# Changing a Nanobody Against a DUF2922 Domain-Containing Protein

The target is a DUF2922 domain-containing protein from Lactobacillaceae.

Target sequence: MKHLELIYRNSDSKLTTLRLTYAQENLTEAATKKAMQDIAALKMFDNNGVNPYVEPVAARYVETNTDPIFDTRSAS

Starting nanobody, numbered sequentially along the chain: QVQLVETGGGLVQPGGSLRLSCTASGFTGKIDLATWYRQAPGKQRELVAVIIEKDGRINYTDSVRGRFTISRDNTKNMVYLQMNSLKPEDTAVYYCNVFGSGSWGQGTQVTVSS

Predicted structure:
């Protein structure tokens, strides 16, 4: 299953990833960047005074595939 | 396809309250990032409120802080905006958005007029 990662630079110049478990596959760059910029403008500082969502850096789809050899959990 | 439907708008006097609801039908995951925007005539759409599941963080634009409350119910794929102490400047079409849905609904009109 694909998920979406929104990657921001935080107010300490470190990267922060906001992960969304559902995303439509056809999101445009313009709509995605605008939404990320809108969130950045709210200045959502945490308890340590760090705003994790300052500068949009990237947005990407991520898909993880597994090919099990066996897995006894799925039998229950 | 995710479809967003906003309800709960209407005509109300200054000081009144409305509760907006947003249904995200066809959504198959947890709502991780939900927003409310509004657009007044002749103005650009502006972000009003955001809720982020990752850390339960909520924030509002300054003009509505203390008057509006965003919430969600992931078991029903619903997003809400409780609007109290409404002012004429809150008059707008209100849109919800669940980030990653790729869609906007048709919005719900809120009119605050004496």
């Amino acid at each position: 299953m694909k998920h979406l990662e929104l990657i921001y630079r935080n107010s300490d110049s470190k990267l922060t990833t906001l992960r969304l478990t559902y995303a439509q596959e056809n999101l445009t760059e313009a709509a995605t960047k605008k939404a990320m910029q809108d969130i950045a403008a709210l200045k959502m500082f945490d308890n340590n005074g760090v705003n994790p969502y300052v500068e949009p850096v990237a947005a990407r789809y991520v898909e993880t595939n597994t090919d099990p050899i066996f897995d006894t959990r799925s039998a229950s | 396809q995710v479809q967003l439907v906003e309800t709960g708008g209407g005509l109300v006097q200054p000081g009144g309250s409305l509760r907006l609801s947003c249904t995200a039908s066809g959504f198959t995951g947890k709502i991780d990032l939900a927003t409310w925007y509004r657009q007044a005539p002749g103005k650009q759409r502006e972000l009003v409120a955001v809720i982020i599941e990752k850390d339960g963080r909520i924030n509002y634009t300054d003009s509505v802080r203390g008057r509006f409350t965003i919430s969600r119910d992931n078991t029903k794929n619903m997003v809400y905006l409780q609007m109290n102490s409404l002012k004429p400047e809150d008059t707008a079409v209100y849109y919800c958005n669940v980030f990653g849905s790729g869609s906007w609904g048709q919005g719900t009109q809120v009119t605050v007029s004496s």

Every structure and binding effect described here comes from computation, not from measurement.

## F27W, L33D and G102L

This mutant changes three residues of the starting design, the first reference. In CDR1, F27 packs against the target's loop residue Y22, and L33 sits against I39 on a target helix. In CDR3, G102 only grazes the target's Q24 and L27. With F27W, L33D and G102L, the predicted hold of the binder on the target loosens, so the reference stays as it is. The model gives no dependable placement for the new side chains. One plausible burden is L33D, which puts a negative charge where a greasy side chain met I39, but the three mutations cannot be separated.

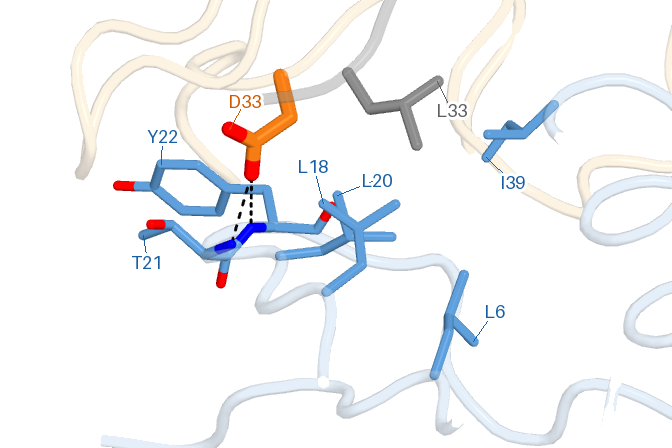
L33D in close-up, with the old side chain in gray, the new one in orange, and target residues L6, L18, L20, T21, Y22 and I39 in blue. Each close-up shows one of several predicted models, with close polar atoms joined by dashes; the text counts only contacts that most of the models share.

## D32Y, R57N and F99L

D32 in CDR1 packs on the target's L20 and hydrogen-bonds to both the side chain and the backbone of T21. R57 in CDR2 lies along M44, F45, D46 and P52, with hydrogen bonds to the backbone of M44 and F45. F99 in CDR3 fills a greasy patch formed by L6, L20, T32 and A35. What D32Y, R57N and F99L produce together, where the target is concerned, is weaker predicted binding, and the reference is kept. No trustworthy pose shows the new contacts. The mutant gives up a charge at 32, another at 57 and an aromatic ring at 99, and any of these losses could contribute.

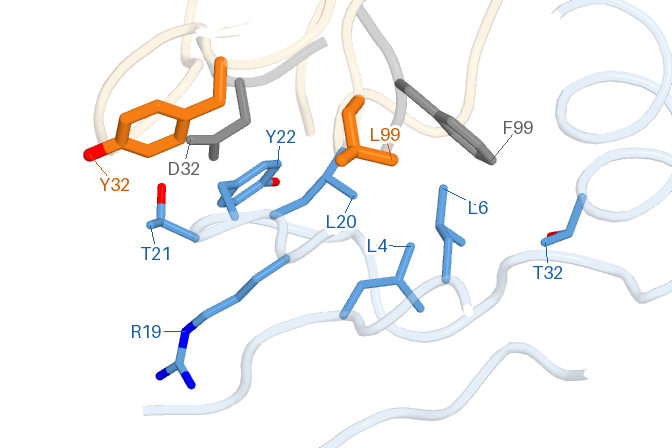
F99L and D32Y laid onto the earlier design's pose, with target residues L4, L6, R19, L20, T21, Y22 and T32.

## D32E, D55E and G102H

Here D32, with its T21 hydrogen bonds and its packing on L20, becomes glutamate. D55 in CDR2, which just brushes the target's Y53, does the same, and G102, still only grazing Q24 and L27, becomes histidine. Carrying D32E, D55E and G102H, the binder is predicted to be improved in binding, and all three mutations enter the reference. E32 keeps both bonds to T21, adds one to the backbone of Y22, and packs on L20, T21 and Y22. E55 now rests on L18, while H102 makes only light contact. K30 and K54 each lose a hydrogen bond. Glutamate's extra length, with its charge unchanged, probably helps it reach further, though the gain belongs to the set.

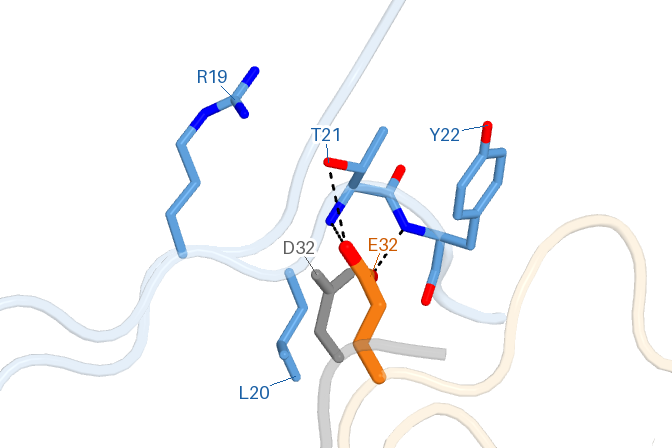
D32E in close-up, with target residues R19, L20, T21 and Y22.

## I52M, G100E and S101L

I52 in CDR2 packs on the target's L18, M44 and Y53. G100 and S101, neighbors in CDR3, barely meet Q24 and L27. All told, the I52M, G100E and S101L variant is predicted to bind the target more strongly, and it becomes the reference. M52 holds the same three residues as before. E100 packs on L20, Y22 and A23 and shares a backbone-to-backbone hydrogen bond with Q24. L101 covers Y22 and Q24, and its backbone bonds to N26. Larger side chains in CDR3 likely cover more of the target loop, but no single mutation can be credited.

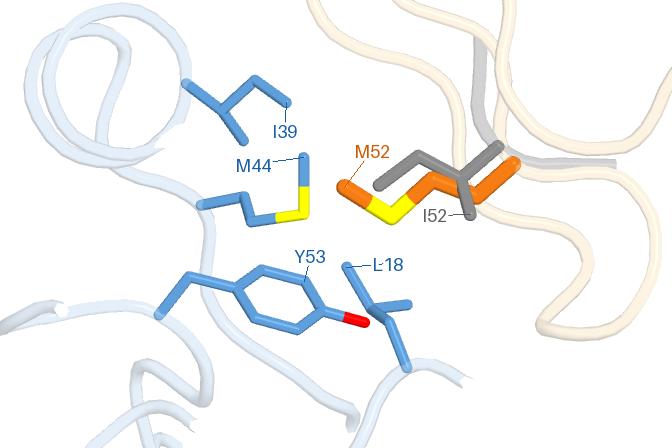
I52M in close-up, with target residues L18, I39, M44 and Y53.

## F27V, E100A and H102F

F27 still packs on Y22, and E100 has the contacts just described. H102 now packs on the target's L27 and A31. Relative to the reference, F27V, E100A and H102F together are predicted to disfavor complex formation with the target, and none is kept. V27 finds no steady partner, A100 touches only A23 and loses the backbone bond to Q24, and F102 merely skims Q24. Elsewhere, K54 loses its hydrogen bonds to T21 and the backbone of R19. Valine and alanine are smaller than the residues they replace, which may leave part of the target loop uncovered.

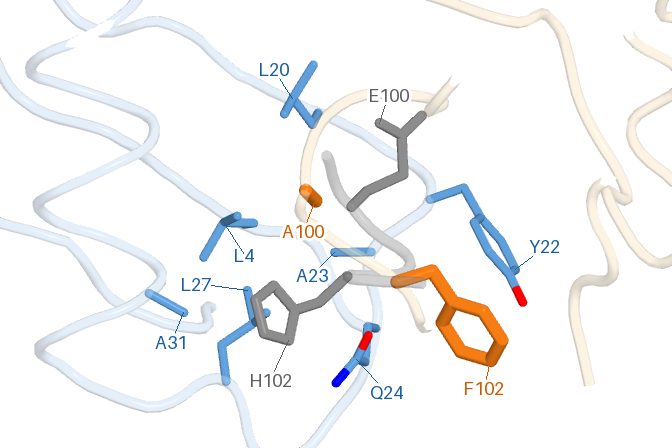
E100A and H102F in close-up, with target residues L4, L20, Y22, A23, Q24, L27 and A31.

## E32D, V50A and L101A

E32 packs on L20 and T21 and hydrogen-bonds to T21 through both its backbone and side chain. V50 in CDR2 packs on the target's helical I39 and L42. L101 covers Y22 and Q24, with its own backbone bonded to N26. With E32D, V50A and L101A, the predicted hold on the target loosens by a large margin, and the reference is unchanged. The model cannot place the new residues with confidence. All three mutations shorten a side chain, so lost reach and lost greasy surface are reasonable suspects, in unknown shares.

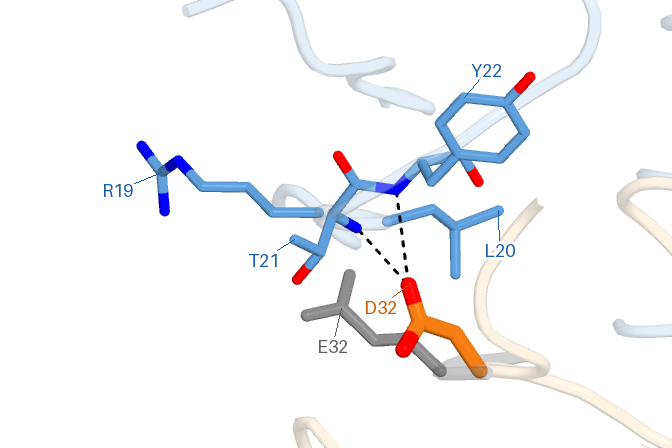
E32D in close-up, with target residues R19, L20, T21 and Y22.

## E100V

This mutation stands alone. E100 packs on L20, Y22 and A23 and pairs backbone to backbone with Q24. What E100V produces, where the target is concerned, is weaker predicted binding, so E100 remains. V100 turns to L4 and L27 instead, and the bond with Q24 disappears. K54 also loses its bonds to T21 and the backbone of R19, although E32 gains one to the backbone of Y22. The new greasy contacts apparently do not repay the hydrogen bonds given up.

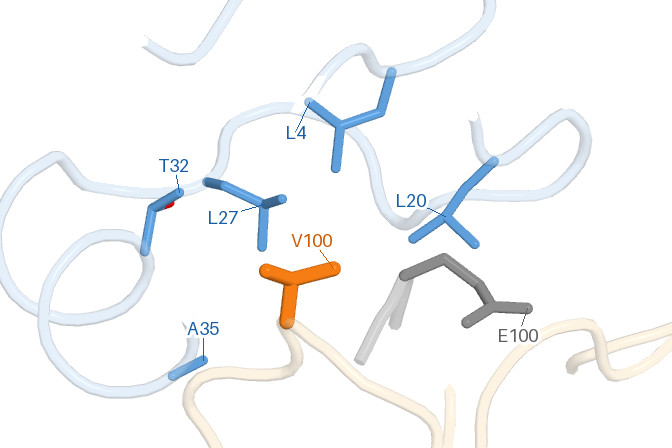
E100V, with the old binder laid onto the new pose and target residues L4, L20, L27, T32 and A35.

## E55I

Another single change: E55 in CDR2 packs on the target's L18. Carrying E55I, the binder is predicted to be badly impaired in binding relative to the reference, and E55 stays. I55 only brushes L18 and Y53. Nearby, K54 loses its bond to the backbone of R19 and R57 no longer packs on P52. Removing the negative charge may matter, but the contacts show no direct partner for it and do not fully account for so large a drop.

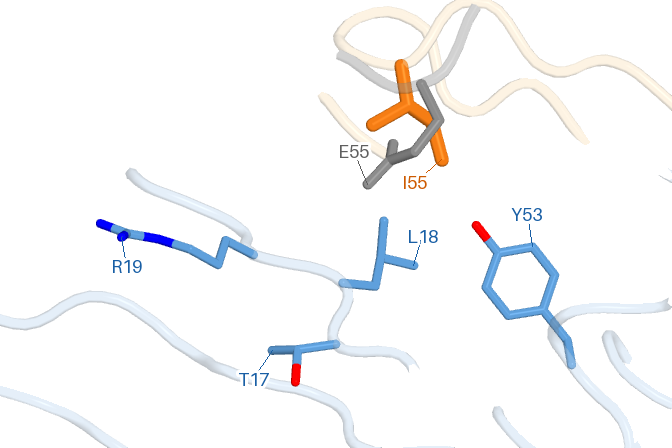
E55I in close-up, with target residues T17, L18, R19 and Y53.

## F27W, N59D and E100G

F27 packs on Y22. N59 in CDR2 hydrogen-bonds to the backbone of the target's L42 and K43 and packs on L42 and M44. E100 covers L20, Y22 and A23. All told, the F27W, N59D and E100G variant is predicted to bind the target more strongly, and all three mutations are carried forward. W27 spreads over Y22, A23 and Q24. D59 keeps only M44, and G100 retains just its backbone bond with Q24. E32 regains a bond to the backbone of Y22. Tryptophan's larger aromatic surface is a likely asset, but the contacts lost at 59 and 100 leave the gain only partly explained.

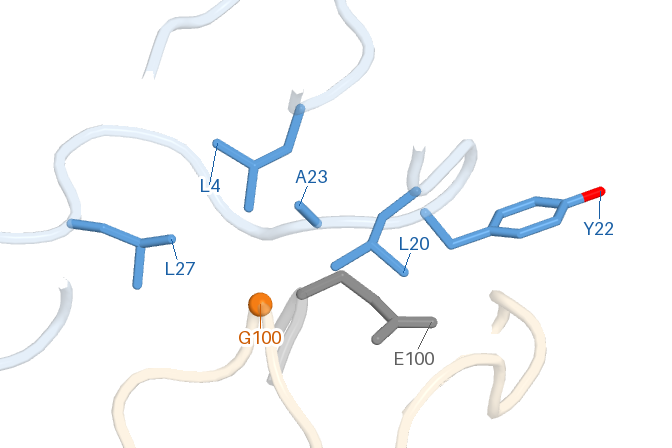
E100G in close-up, with target residues L4, L20, Y22, A23 and L27.

## E32F, R57T and D59G

E32 now bonds to T21 and to the backbone of Y22 while packing on L20, T21 and Y22. R57 packs on M44, P52 and Y53, and D59 on M44. Relative to the reference, E32F, R57T and D59G together are predicted to strongly disfavor complex formation with the target, and none is adopted. F32 still packs on T21 and Y22 but makes no hydrogen bond, while T57 and G59 hardly meet the target. Phenylalanine's side chain has no hydrogen-bonding group, a likely part of the cost.

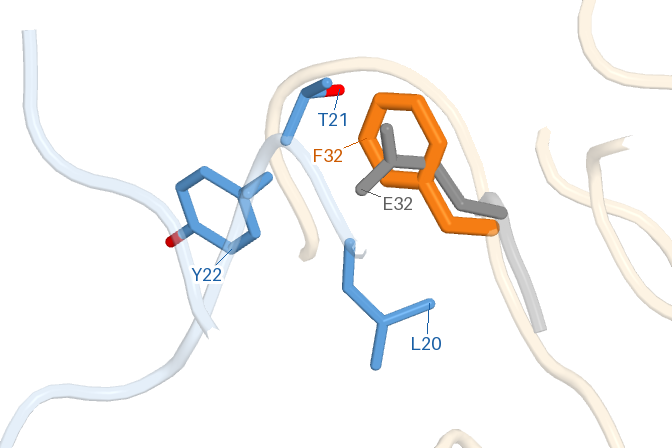
E32F in close-up, with target residues L20, T21 and Y22.

## G29Y, E32L and L101R

G29 in CDR1 lightly touches Y22, E32 holds its bonds to T21 and Y22, and L101 packs on Q24. With G29Y, E32L and L101R, the predicted hold on the target loosens greatly, and the reference stands. The new side chains have no reliable position in the model. Leucine cannot replace glutamate's hydrogen bonds, which probably hurts, though the other two mutations may share the blame.

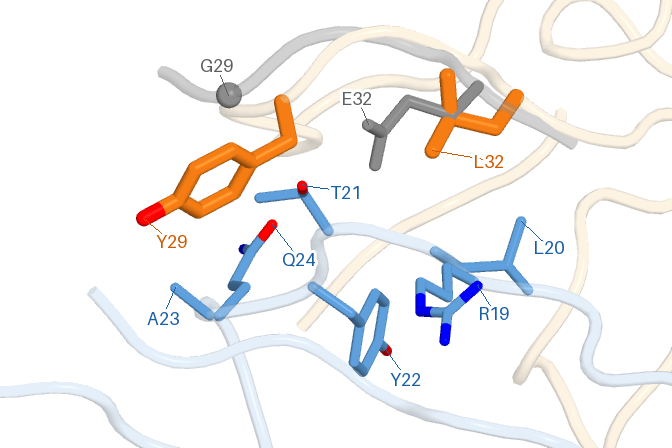
E32L and G29Y in close-up, with target residues R19, L20, T21, Y22, A23 and Q24.

## F99I

F99 alone is changed. It packs on a broad greasy surface of the target: L4, L6, L20, T32, A35, M36 and I39. What F99I produces is weaker predicted binding, so phenylalanine is retained. I99 keeps only A35. The smaller side chain, without a ring, probably cannot fill the space between strand and helix.

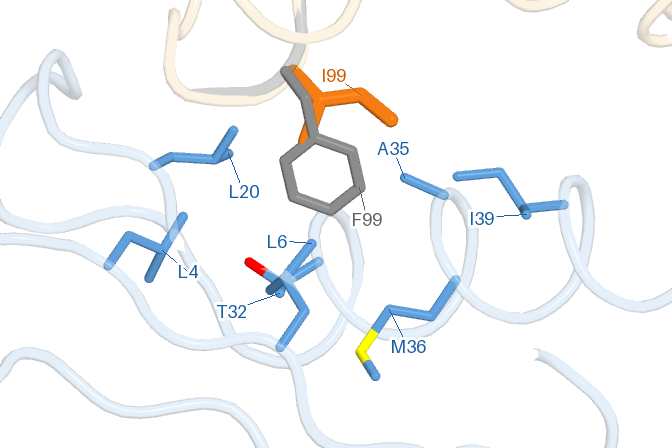
F99I in close-up, with target residues L4, L6, L20, T32, A35, M36 and I39.

## K30P, L33D and M52E

K30 in CDR1 packs on Y22, L33 on L20 and I39, and M52 on L18, M44 and Y53. Carrying K30P, L33D and M52E, the binder is predicted to be severely impaired in binding, and all three are dropped. The whole pose shifts. P30 and D33 make only glancing contacts, and E52 trades its packing for a hydrogen bond to Y53. L101 finds new neighbors, but W27 leaves A23 and Q24. Two negative charges placed against mostly greasy target residues offer a likely reason.

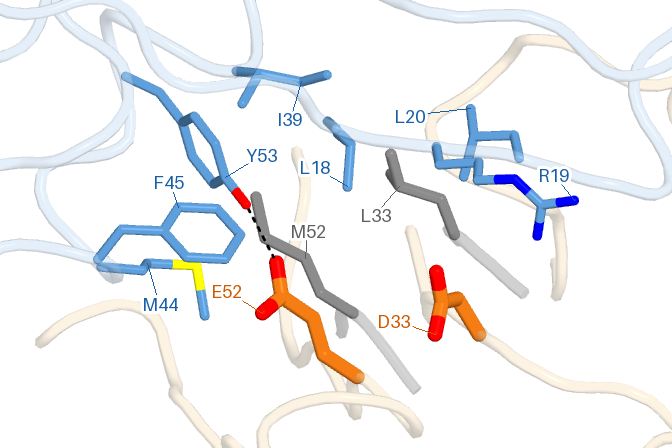
M52E and L33D in close-up, with target residues L18, R19, L20, I39, M44, F45 and Y53.

## L33I

In this single mutant, L33 starts out packed on the target's L20 and I39. All told, the L33I variant is predicted to bind the target more strongly, and I33 joins the reference. It packs on L18 and L20, while V50 and M52 take up contact with I39. F99 gives up L4, T32 and M36. The two side chains are equally greasy and equal in size, so the difference presumably lies in shape.

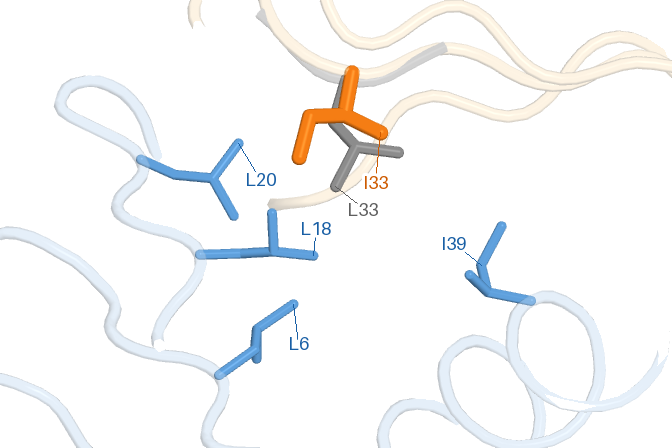
L33I in close-up, with target residues L6, L18, L20 and I39.

## G29R, R57S and F99M

G29 barely meets Y22. R57 packs on M44, P52 and Y53 and hydrogen-bonds to Y53, while F99 packs on L6, L20, A35 and I39. Relative to the reference, G29R, R57S and F99M together are predicted to disfavor complex formation with the target, and the reference is kept. R29 gains packing on Y22, and M99 matches the old contacts of F99. S57, however, scarcely reaches M44. Serine is too short to cover what arginine covered, a probable contributor.

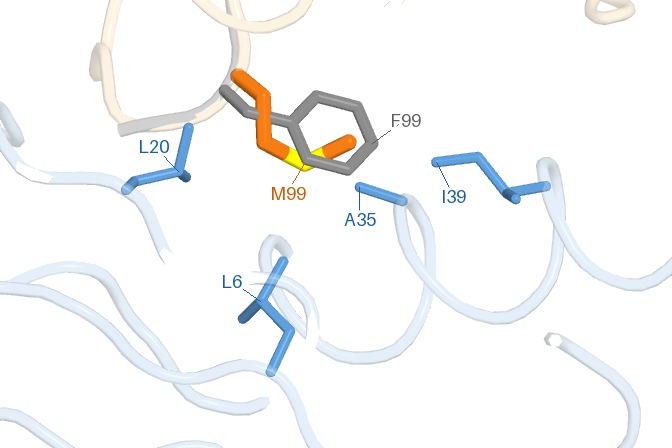
F99M in close-up, with target residues L6, L20, A35 and I39.

## I33L, E55Q and R57F

I33 packs on L18 and L20, E55 on L18, and R57 on M44, P52 and Y53 with its bond to Y53. With I33L, E55Q and R57F, the predicted hold on the target loosens heavily, and none is taken up. L33 returns to L20 and I39, and Q55 still packs on L18. F57 packs on D46, P52 and Y53 but loses the hydrogen bond. Two charges vanish from CDR2, which may explain part of the drop better than the packing does.

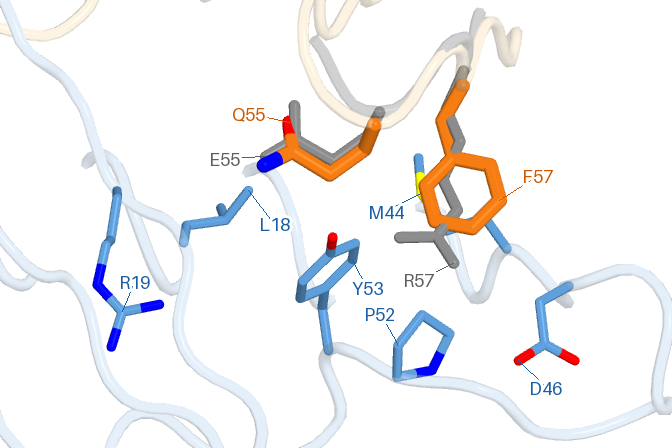
R57F and E55Q in close-up, with target residues L18, R19, M44, D46, P52 and Y53.

## G29L, K30S and R57I

G29 grazes Y22, K30 packs on it, and R57 has the contacts described above. What G29L, K30S and R57I produce is weaker predicted binding, and the reference remains. L29 and S30 both pack on Y22, yet E32 loses its packing there. I57 keeps only Y53. Isoleucine can neither hydrogen-bond nor reach as far as arginine, a likely share of the loss.

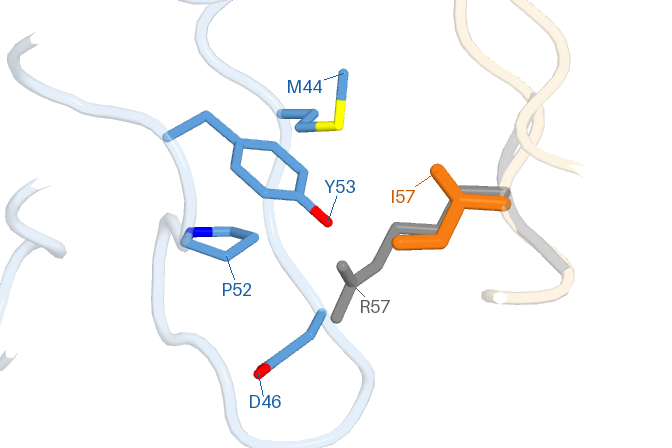
R57I in close-up, with target residues M44, D46, P52 and Y53.

## K30P, L101I and H102N

K30 packs on Y22 and L101 on Q24. H102 packs on Q24, N26 and L27, its backbone bonds to Q24, and its side chain bonds to the backbone of E25. Carrying K30P, L101I and H102N, the binder is predicted to be impaired in binding, and the reference is left unchanged. P30 still meets Y22, but I101 only brushes the target. N102 keeps its backbone bond and L27 while losing the bond to E25. Asparagine's smaller side chain may reach less of the loop.

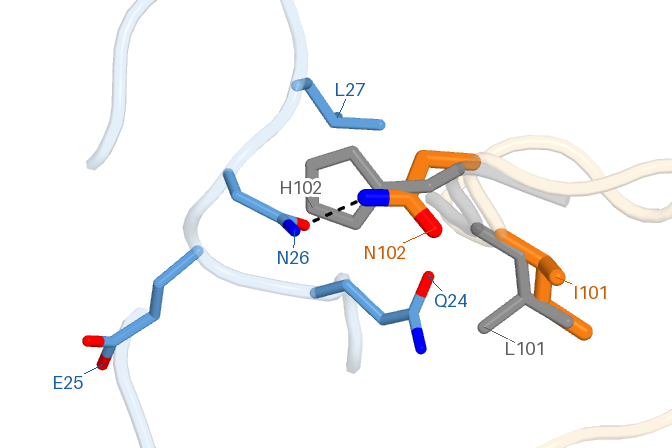
H102N and L101I in close-up, with target residues Q24, E25, N26 and L27.

## The overall best design

The best design is the L33I mutant, predicted to bind far more strongly than the start. It carries F27W, D32E, L33I, I52M, D55E, N59D, S101L and G102H, with glycine again at 100.

Final sequence: QVQLVETGGGLVQPGGSLRLSCTASGWTGKIEIATWYRQAPGKQRELVAVIMEKEGRIDYTDSVRGRFTISRDNTKNMVYLQMNSLKPEDTAVYYCNVFGLHSWGQGTQVTVSS

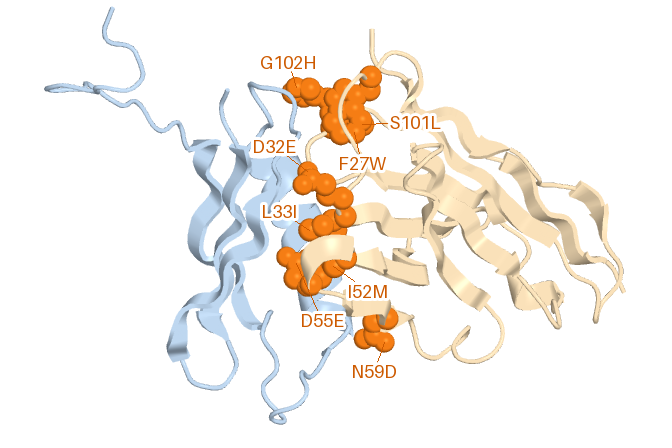
The whole final complex, with the target in pale blue, the binder in pale orange, and side chains that differ from the start as orange spheres.

## What this target wants from a binder

The predictions favor a greasy core flanked by specific polar contacts. At 99, phenylalanine suits the patch between the target's strands and helix; isoleucine alone weakens binding, and leucine and methionine appear only in weaker sets. At 33, isoleucine is favored over leucine, while aspartate appears only in losing sets. Methionine at 52 and valine at 50 add greasy contact.

At 32, glutamate looks best suited to the T21 and Y22 loop. Aspartate, tyrosine, phenylalanine and leucine all arrive in weaker combinations, so their individual costs are uncertain. Glutamate at 55 is better supported, since isoleucine alone causes a large predicted loss. Arginine at 57 offers both reach and hydrogen bonding, and each of its five replacements belongs to a weaker set.

Around the Q24 loop, the predictions favor an aromatic residue at 27, leucine at 101 and histidine at 102. Tryptophan at 27 appears in both a weaker and a stronger set, so its own effect is unsettled. Position 100 tolerates glutamate or glycine in improved sets, but valine alone is unfavorable.

The main things to avoid are negative charge at 33, loss of the charge at 55, and small replacements at 99. Trading away the polar side chains at 32 and 57 also looks risky, though those mutations were never tested alone.